# Mutating a nanobody against a YgiT-type zinc finger protein

The target, a YgiT-type zinc finger protein from Chloroflexota: MSMCEYCDTNESQVLKRVTVTRQRHGQWYIFEDVPALVCPHCGHRYFDAEVLEAMESRMRDMPADARAVTAYAISLSEKTA

The starting nanobody: QVQLVESGGGLVQAGGSLRLSCAASGFTSSIAYAYWYRQAPGKEREWVAAIHWRLGLTEYADSVKGRFTISRDNAKNTVYLQMNSLKPEDTAVYYCYVIARDVYWGQGTQVTVSA

This is the structural model for those sequences.
Amino acid sequence: MSMCEYCDTNESQVLKRVTVTRQRHGQWYIFEDVPALVCPHCGHRYFDAEVLEAMESRMRDMPADARAVTAYAISLSEKTA
Amino acid sequence: QVQLVESGGGLVQAGGSLRLSCAASGFTSSIAYAYWYRQAPGKEREWVAAIHWRLGLTEYADSVKGRFTISRDNAKNTVYLQMNSLKPEDTAVYYCYVIARDVYWGQGTQVTVSA
């Protein structure tokens, strides 16, 4: 197993399923159950190139069973009168 | 043509074992991950097990830990699910699922566990 590039631990990475948000052409996507290798020491997530390509493919050709969700855009730069 | 074909399902008594196979063909690039999912009548599809193809790292749903083992044979491009100590609650259609630059589903194989 390769060392973690962030913390140089020898600890083996752990396979986990994570939630990932992506933005494409101004649209936000939430990907559930995305496989990642996770450093148990620092928590950094590593994604295989094929996984990233699969997510891109799903954004390009969104499946009919995709579930719409609601989100709020909240500004921290809002002026107070 | 990418194809995933499951086999090995059937009827088995509680406490018994089955081994499912998923033969992958038509892939020109590497498989990154392979999974088994299952869907019981009237229930949502649920994840069962996952394997990272290159590294062989595995993860299991809590409901099957210690009873099921996912593995793969790189030479045969095949994913397996060894199911031991089967319970009636394991009755479902089992689906193979693969990530390799896109996502692919198999057609499913029925597993029925009788009391």

The target's site combined a hydrophobic patch (strand residues Leu15, Pro35 and Leu37, plus helical Val51) with an acidic stretch (Asp48, Glu50 and Glu53). The nanobody's Tyr33 and Ile99 lay against the patch, while its His52 and Arg101 engaged the acids. The target's Arg17, Ser57 and Arg58 offered further polar groups.

Numbering is sequential along each chain and follows no antibody scheme. All structures and binding effects here were computed, and none was tested experimentally. Each trial started from the baseline, the best design up to that point.

## Trial 1: Arg101→Tyr + Val103→Thr

Arg101→Tyr + Val103→Thr, both in the CDR3 loop, ranked far worse than the start. Arg101 had formed a salt bridge with target Glu53, and Val103 had rested against target Arg58. The variant could not be placed reliably, possibly because it lost a positive charge facing the acidic helix.

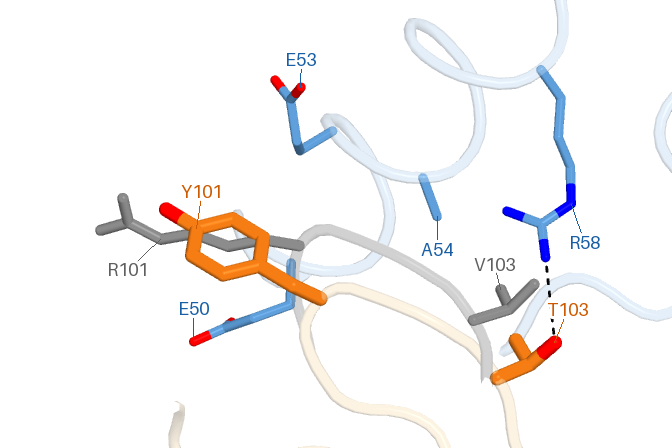
Arg101→Tyr + Val103→Thr near target Glu50, Glu53 and Arg58, with old side chains gray, new ones orange and target residues blue. Here and below, any dashes link polar atoms that lie close in one sampled model; the text follows the consensus of the predictions, so the two can differ.

## Trial 2: Ala50→Tyr + His52→Lys

The calculation strongly disfavored Ala50→Tyr + His52→Lys in CDR2. His52 had touched target Leu37 and hydrogen-bonded to Asp48, while Ala50 grazed target Leu15. No convincing complex emerged. Flexible lysine may have been a poor substitute for the ring, or tyrosine too bulky.

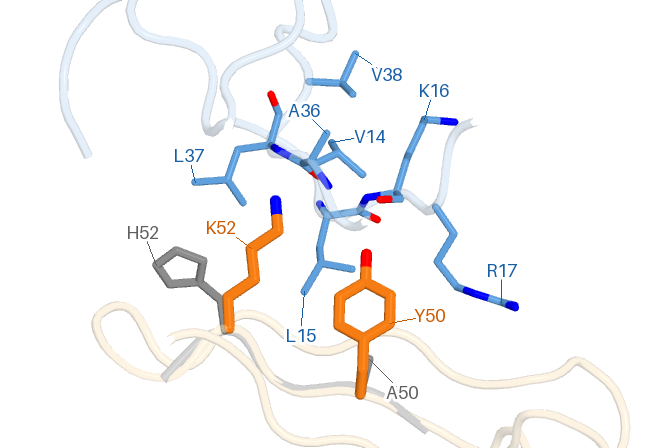
Ala50→Tyr + His52→Lys, overlaid on the earlier pose, near target Leu15, Arg17 and Leu37.

## Trial 3: Asp102→Glu + Val103→Thr

Asp102→Glu + Val103→Thr ranked better and became the baseline. In CDR3, Glu102 kept the hydrogen bond to target Ser57. Thr103, shaped like valine but carrying a hydroxyl, stayed against target Arg58 and added a hydrogen bond to it. That plausibly helped, and it suggests that Tyr101 was the problem in trial 1.

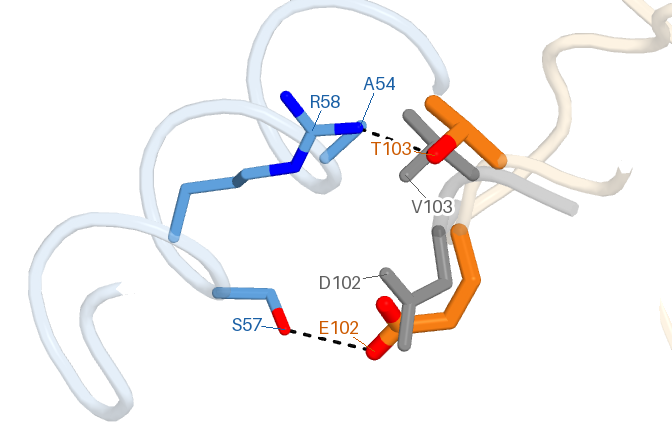
Asp102→Glu + Val103→Thr beside target Ala54, Ser57 and Arg58.

## Trial 4: Leu55→Tyr + Glu59→Trp

With Leu55→Tyr + Glu59→Trp, the modelled interaction got much weaker. In CDR2, Leu55 had brushed target Ser2 and Leu37, and Glu59 had leaned on target Leu15. The aromatic rings may have needed too much room, though there was no dependable pose to confirm it.

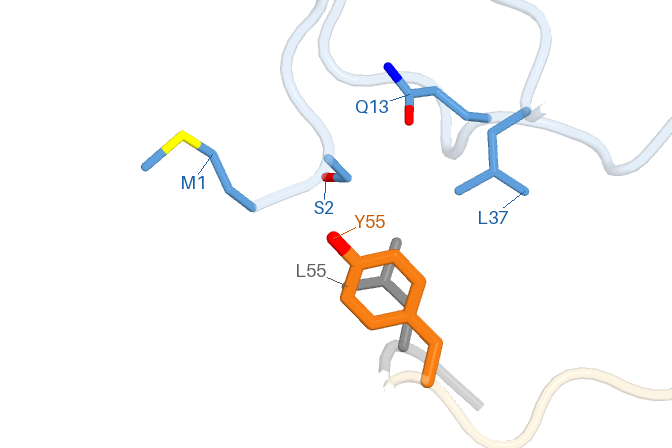
Leu55→Tyr with target Met1, Ser2, Gln13 and Leu37.

## Trial 5: Ser30→His + Thr103→Glu

Ser30→His + Thr103→Glu was predicted to destabilize the complex greatly. Ser30 in CDR1 had only skimmed target Glu50, whereas Thr103 had hydrogen-bonded to target Arg58. Glutamate looks like a natural partner for arginine, yet the variant found no credible placement, and the cause remained unclear.

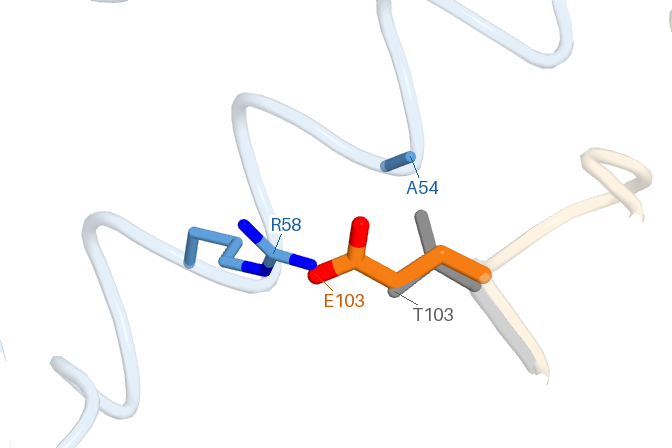
Thr103→Glu, superimposed on the earlier pose, near target Ala54 and Arg58.

## Trial 6: Ala32→Ser + Tyr35→Gln

Ala32→Ser + Tyr35→Gln ranked far better, and both CDR1 mutations were carried forward. Ala32 had simply touched target Asp48; Ser32 hydrogen-bonded to it and also contacted Glu50. Position 35 stayed marginal, grazing target Pro35 and now Arg17. A small hydroxyl donor suits a nearby carboxylate, making serine the likelier contributor, although neither mutation was tried alone.

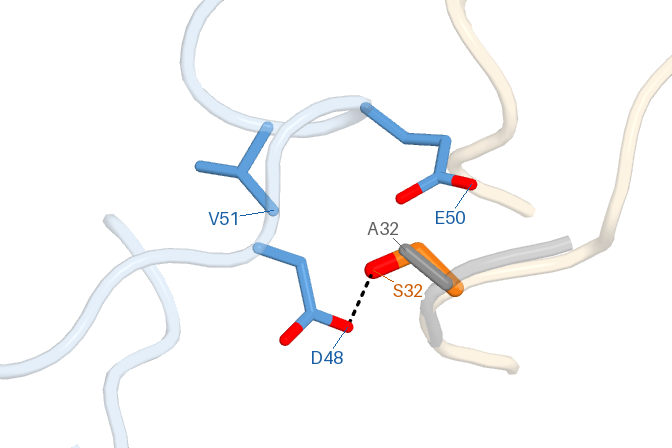
Ala32→Ser beside target Asp48, Glu50 and Val51.

## Trial 7: Ser32→Leu + Ile51→Thr + Leu55→His

Ser32→Leu + Ile51→Thr + Leu55→His was heavily disfavored by the calculation. The nanobody's Ile51 and Leu55 had made only glancing contacts, but its Ser32 had bonded to target Asp48, which a leucine side chain cannot do. That loss may explain why no reliable pose appeared.

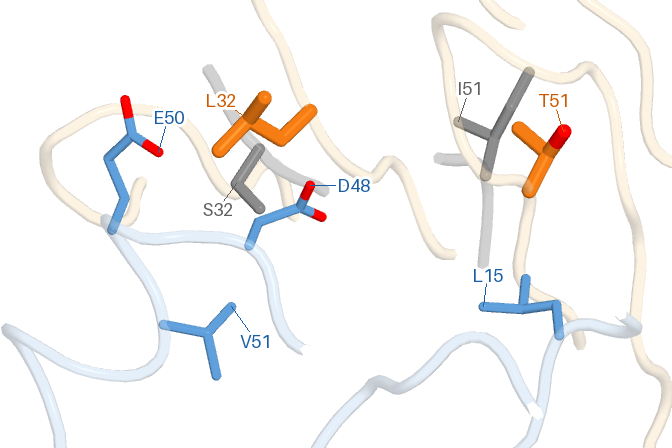
Ser32→Leu + Ile51→Thr with target Leu15, Asp48 and Glu50.

## Trial 8: Arg54→His + Arg101→His

The modelled interaction weakened sharply with Arg54→His + Arg101→His. Neither residue at CDR2 position 54 held a steady contact. His101 only grazed target Glu50 and Glu53, where arginine had packed, and Glu102 lost its bond to target Ser57. Shorter and mostly neutral, histidine probably suited the acidic helix less well.

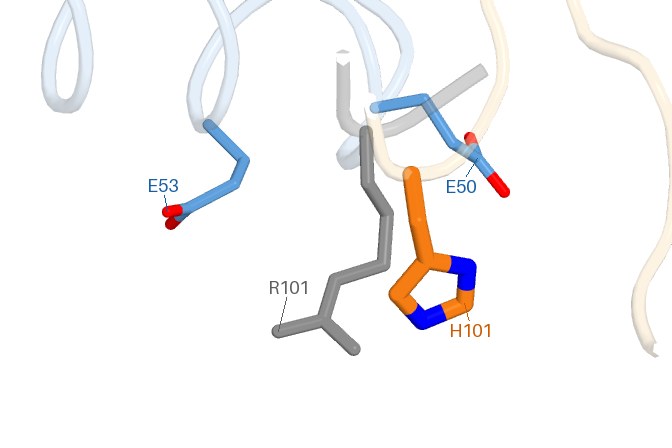
Arg101→His next to target Glu50 and Glu53.

## Trial 9: Ser30→Thr + Tyr33→His

Ser30→Thr + Tyr33→His ranked about the same, so the baseline stood. Thr30 skimmed target Glu50 as serine had. Tyr33 had covered target Leu15, Pro35 and Val51, while His33 kept only Pro35. A smaller ring apparently sufficed, perhaps helped by new packing between the nanobody's His52 and target Asp48.

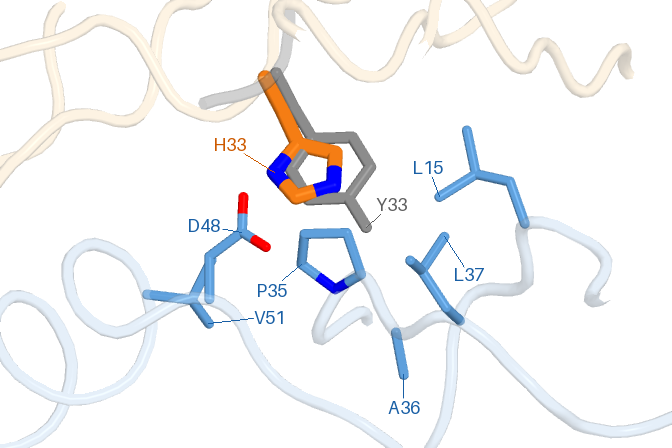
Tyr33→His among target Leu15, Pro35, Asp48 and Val51.

## Trial 10: Ser32→Tyr + Tyr33→Val + Ala100→Phe

Ser32→Tyr + Tyr33→Val + Ala100→Phe ranked far worse. Large rings replaced Ser32, the partner of target Asp48, and CDR3's Ala100, which had brushed target Glu50. Meanwhile the ring over the hydrophobic patch disappeared. With the pose uncertain, crowding and lost packing were both plausible.

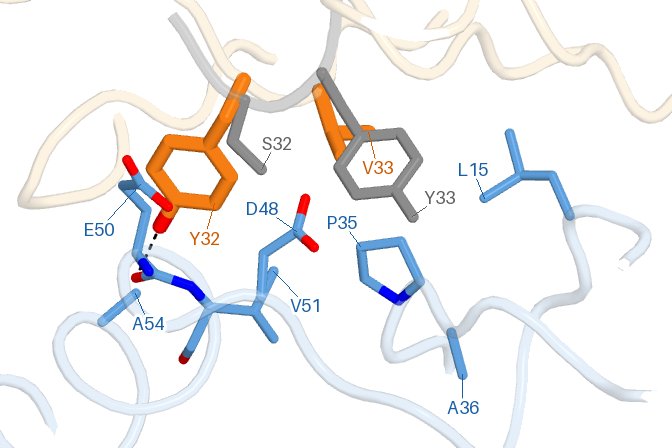
Ser32→Tyr + Tyr33→Val near target Pro35, Asp48 and Val51.

## Trial 11: Tyr97→Ser + Thr103→Asn

Tyr97→Ser + Thr103→Asn left the ranking essentially unchanged and was not kept. In CDR3, Ser97 lost tyrosine's faint contact with target Arg58, and Asn103 lost threonine's hydrogen bond to it. A new backbone-to-backbone hydrogen bond between Arg101 and target Glu50 may have compensated.

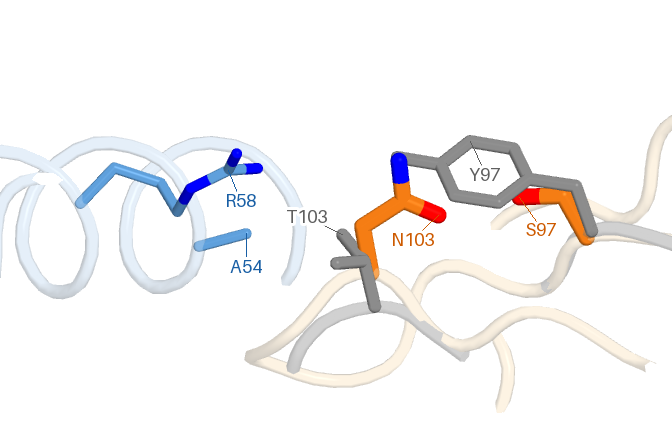
Tyr97→Ser + Thr103→Asn with target Ala54 and Arg58.

## Trial 12: Tyr33→Val + Ala50→Val + Ile51→Trp

A large destabilization was predicted for Tyr33→Val + Ala50→Val + Ile51→Trp. All three original residues had touched target Leu15, Ile51 only lightly. The variant had no trustworthy pose. As in trial 10, losing the ring at position 33 was a suspect, but so was added bulk elsewhere.

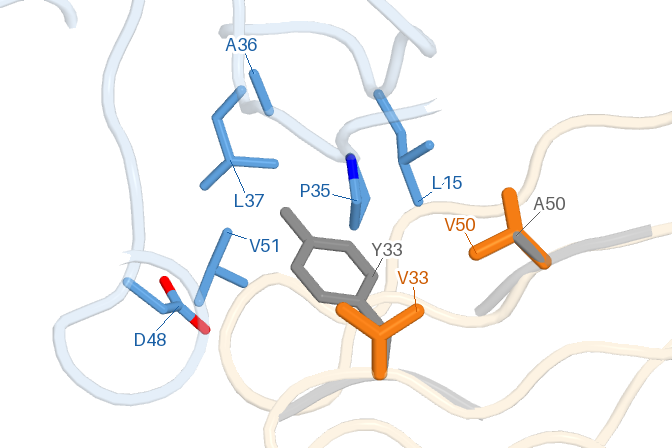
Tyr33→Val + Ala50→Val, overlaid on the earlier pose, near target Leu15, Pro35 and Val51.

## Trial 13: Ser30→Ala + Ala50→Pro

Ser30→Ala + Ala50→Pro ranked level with the baseline, which stayed in place. Ala30 still grazed target Glu50, and compact, nonpolar Pro50 took over alanine's contact with target Leu15. Other shifts may have cancelled out: Tyr97 gained a hydrogen bond to target Arg58 as Glu102 lost its bond to target Ser57.

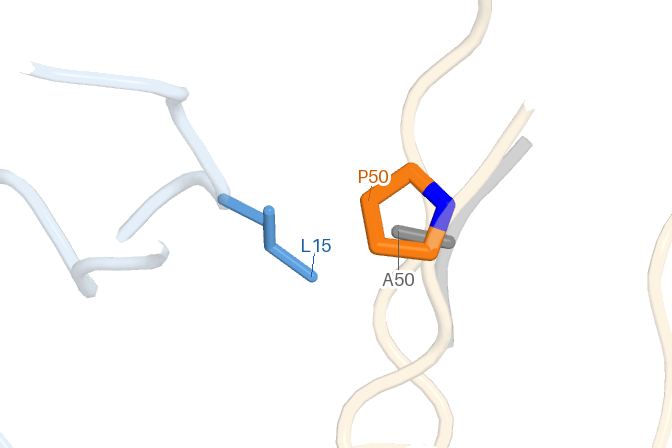
Ala50→Pro beside target Leu15.

## Trial 14: Ser32→Asn + Tyr97→Thr + Arg101→Leu

Ser32→Asn + Tyr97→Thr + Arg101→Leu made the modelled interaction far weaker. Tyr97 had scarcely reached target Arg58, but Ser32 and Arg101 had both engaged the target's acidic stretch. Enlarging one and removing the other's charge probably spoiled that match, though the new contacts could not be established.

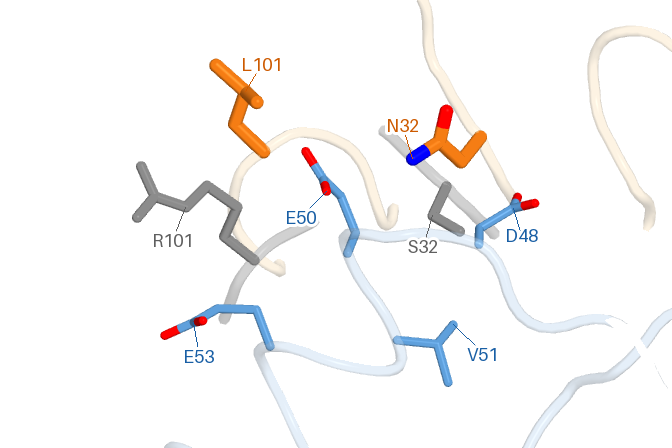
Ser32→Asn + Arg101→Leu with target Asp48, Glu50 and Glu53.

## Trial 15: Arg54→Glu + Leu57→Phe

The calculation neither favored nor disfavored Arg54→Glu + Leu57→Phe, and the baseline held. Position 54 still lacked a steady partner after its charge reversal. In the same loop, Phe57 settled against target Ser2, Gln13, Leu15 and Leu37, which leucine had only brushed. The contacts do not explain why this brought no gain.

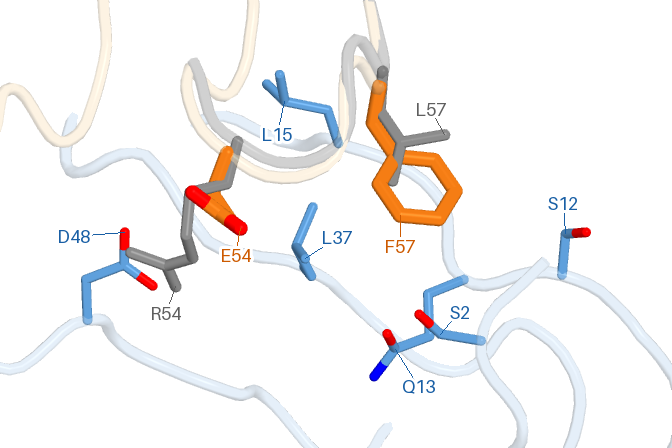
Arg54→Glu + Leu57→Phe near target Gln13, Leu15, Leu37 and Asp48.

## Trial 16: Tyr97→Phe + Ile99→Pro + Arg101→Lys

Tyr97→Phe + Ile99→Pro + Arg101→Lys ranked much worse. Phe97 lost a light contact with target Arg58, and Pro99 gave up most of isoleucine's packing against target Pro35 and Val51. Lys101 left target Glu50 and Glu53, made backbone hydrogen bonds with target Ser57 and Arg58, and sat near the target's like-charged Arg60. The nanobody's Ser32 and Glu102 also lost their hydrogen bonds. Proline may have reshaped CDR3, so lysine cannot be blamed alone.

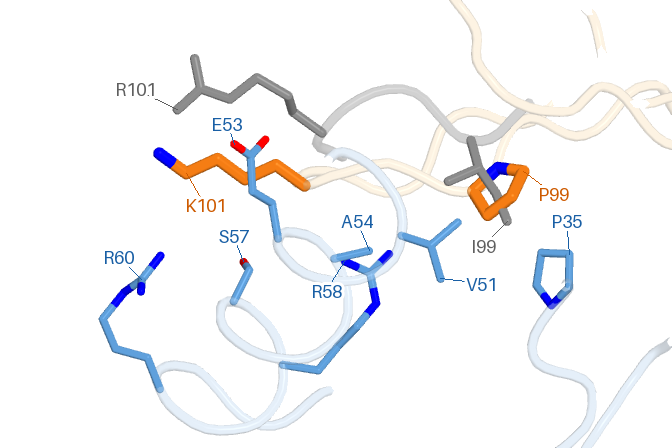
Ile99→Pro + Arg101→Lys with target Pro35, Val51, Glu53 and Arg60.

## Trial 17: Ser32→Gly + Thr58→Ser + Glu59→Arg

Ser32→Gly + Thr58→Ser + Glu59→Arg was predicted to destabilize the complex severely. Glycine removed the hydroxyl facing target Asp48, and both CDR2 mutations altered residues touching target Leu15. No clear pose remained. The lost hydrogen bond could have mattered, as could positive charge near target Lys16 and Arg17.

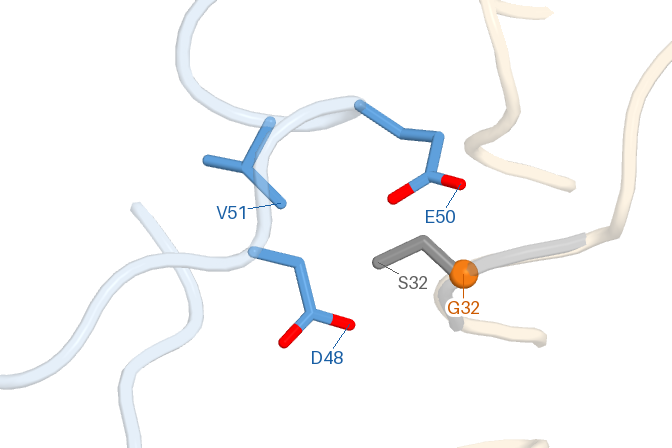
Ser32→Gly, superimposed on the earlier pose, beside target Asp48, Glu50 and Val51.

## Trial 18: Ser30→Gln + Leu55→Ser + Glu59→Leu

The calculation favored Ser30→Gln + Leu55→Ser + Glu59→Leu, which became the baseline. Gln30 and Ser55 stayed peripheral, grazing target Glu50 and Leu37 respectively. Where Glu59 had touched target Leu15, Leu59 also reached Lys16 and Arg17, plausibly fitting the nonpolar parts of that strand. The nanobody's Tyr37 and Tyr97 gained hydrogen bonds to target Arg17 and Arg58 respectively, while its Ala50 lost packing with target Leu15. No single mutation's share was isolated.

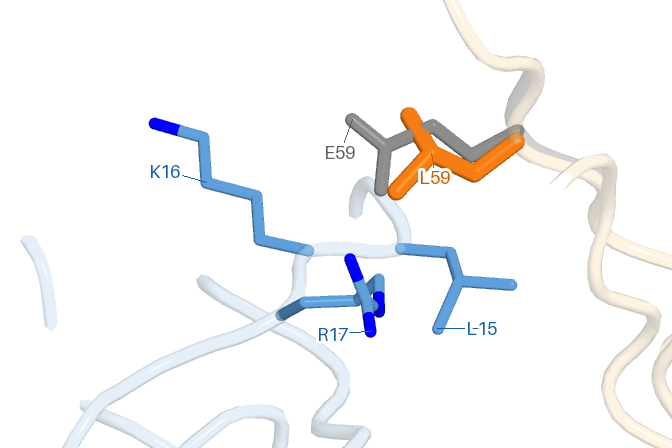
Glu59→Leu alongside target Leu15, Lys16 and Arg17.

## The final design

The best design overall: QVQLVESGGGLVQAGGSLRLSCAASGFTSQISYAQWYRQAPGKEREWVAAIHWRSGLTLYADSVKGRFTISRDNAKNTVYLQMNSLKPEDTAVYYCYVIARETYWGQGTQVTVSA

It carried Ser30→Gln + Ala32→Ser + Tyr35→Gln + Leu55→Ser + Glu59→Leu + Asp102→Glu + Val103→Thr, from trials 3, 6 and 18. It ranked far better than the start, and its interface was predicted with confidence.

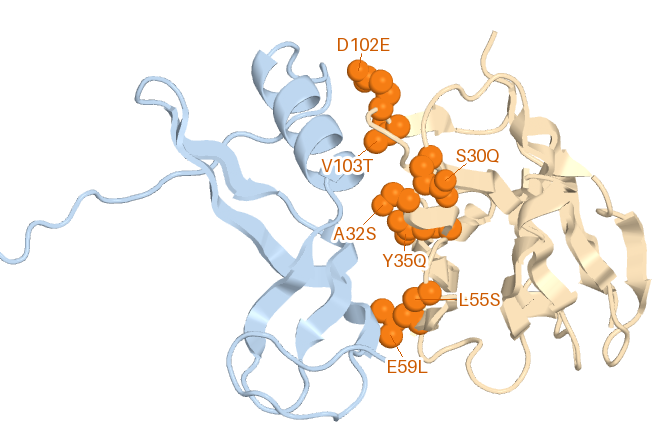
The whole final complex, with the target pale blue, the nanobody pale orange and side chains that differ from the start as orange spheres.

## What this target wants from a binder

The predictions favored hydrogen-bond donors and positive charge opposite the target's acidic stretch. The nanobody's Ser32 and His52 bonded to target Asp48, and its Arg101 paired with target Glu53. Its Arg54 formed salt bridges with target Asp48 and Glu50 in the final model, although an earlier variant had tolerated glutamate there.

Over the hydrophobic patch and adjoining strand, the predictions favored a ring at nanobody position 33 and aliphatic side chains at 99 and 59. Around the edge, framework Tyr37 and Trp47 met target Arg17, Glu102 bonded to target Ser57, and hydroxyl-bearing Tyr97 and Thr103 bonded to target Arg58, though that pair had proved replaceable in trial 11.

The calculation disfavored every variant that replaced the nanobody's Ser32, His52, Ile99 or Arg101, or that put valine at 33, a ring at 55, tryptophan or arginine at 59, or glutamate at 103. Each of these came with other mutations, so they are inferred risks rather than isolated effects. Overall, the predictions favored keeping the central contacts and adding modestly sized side chains matched to their neighbors on the target.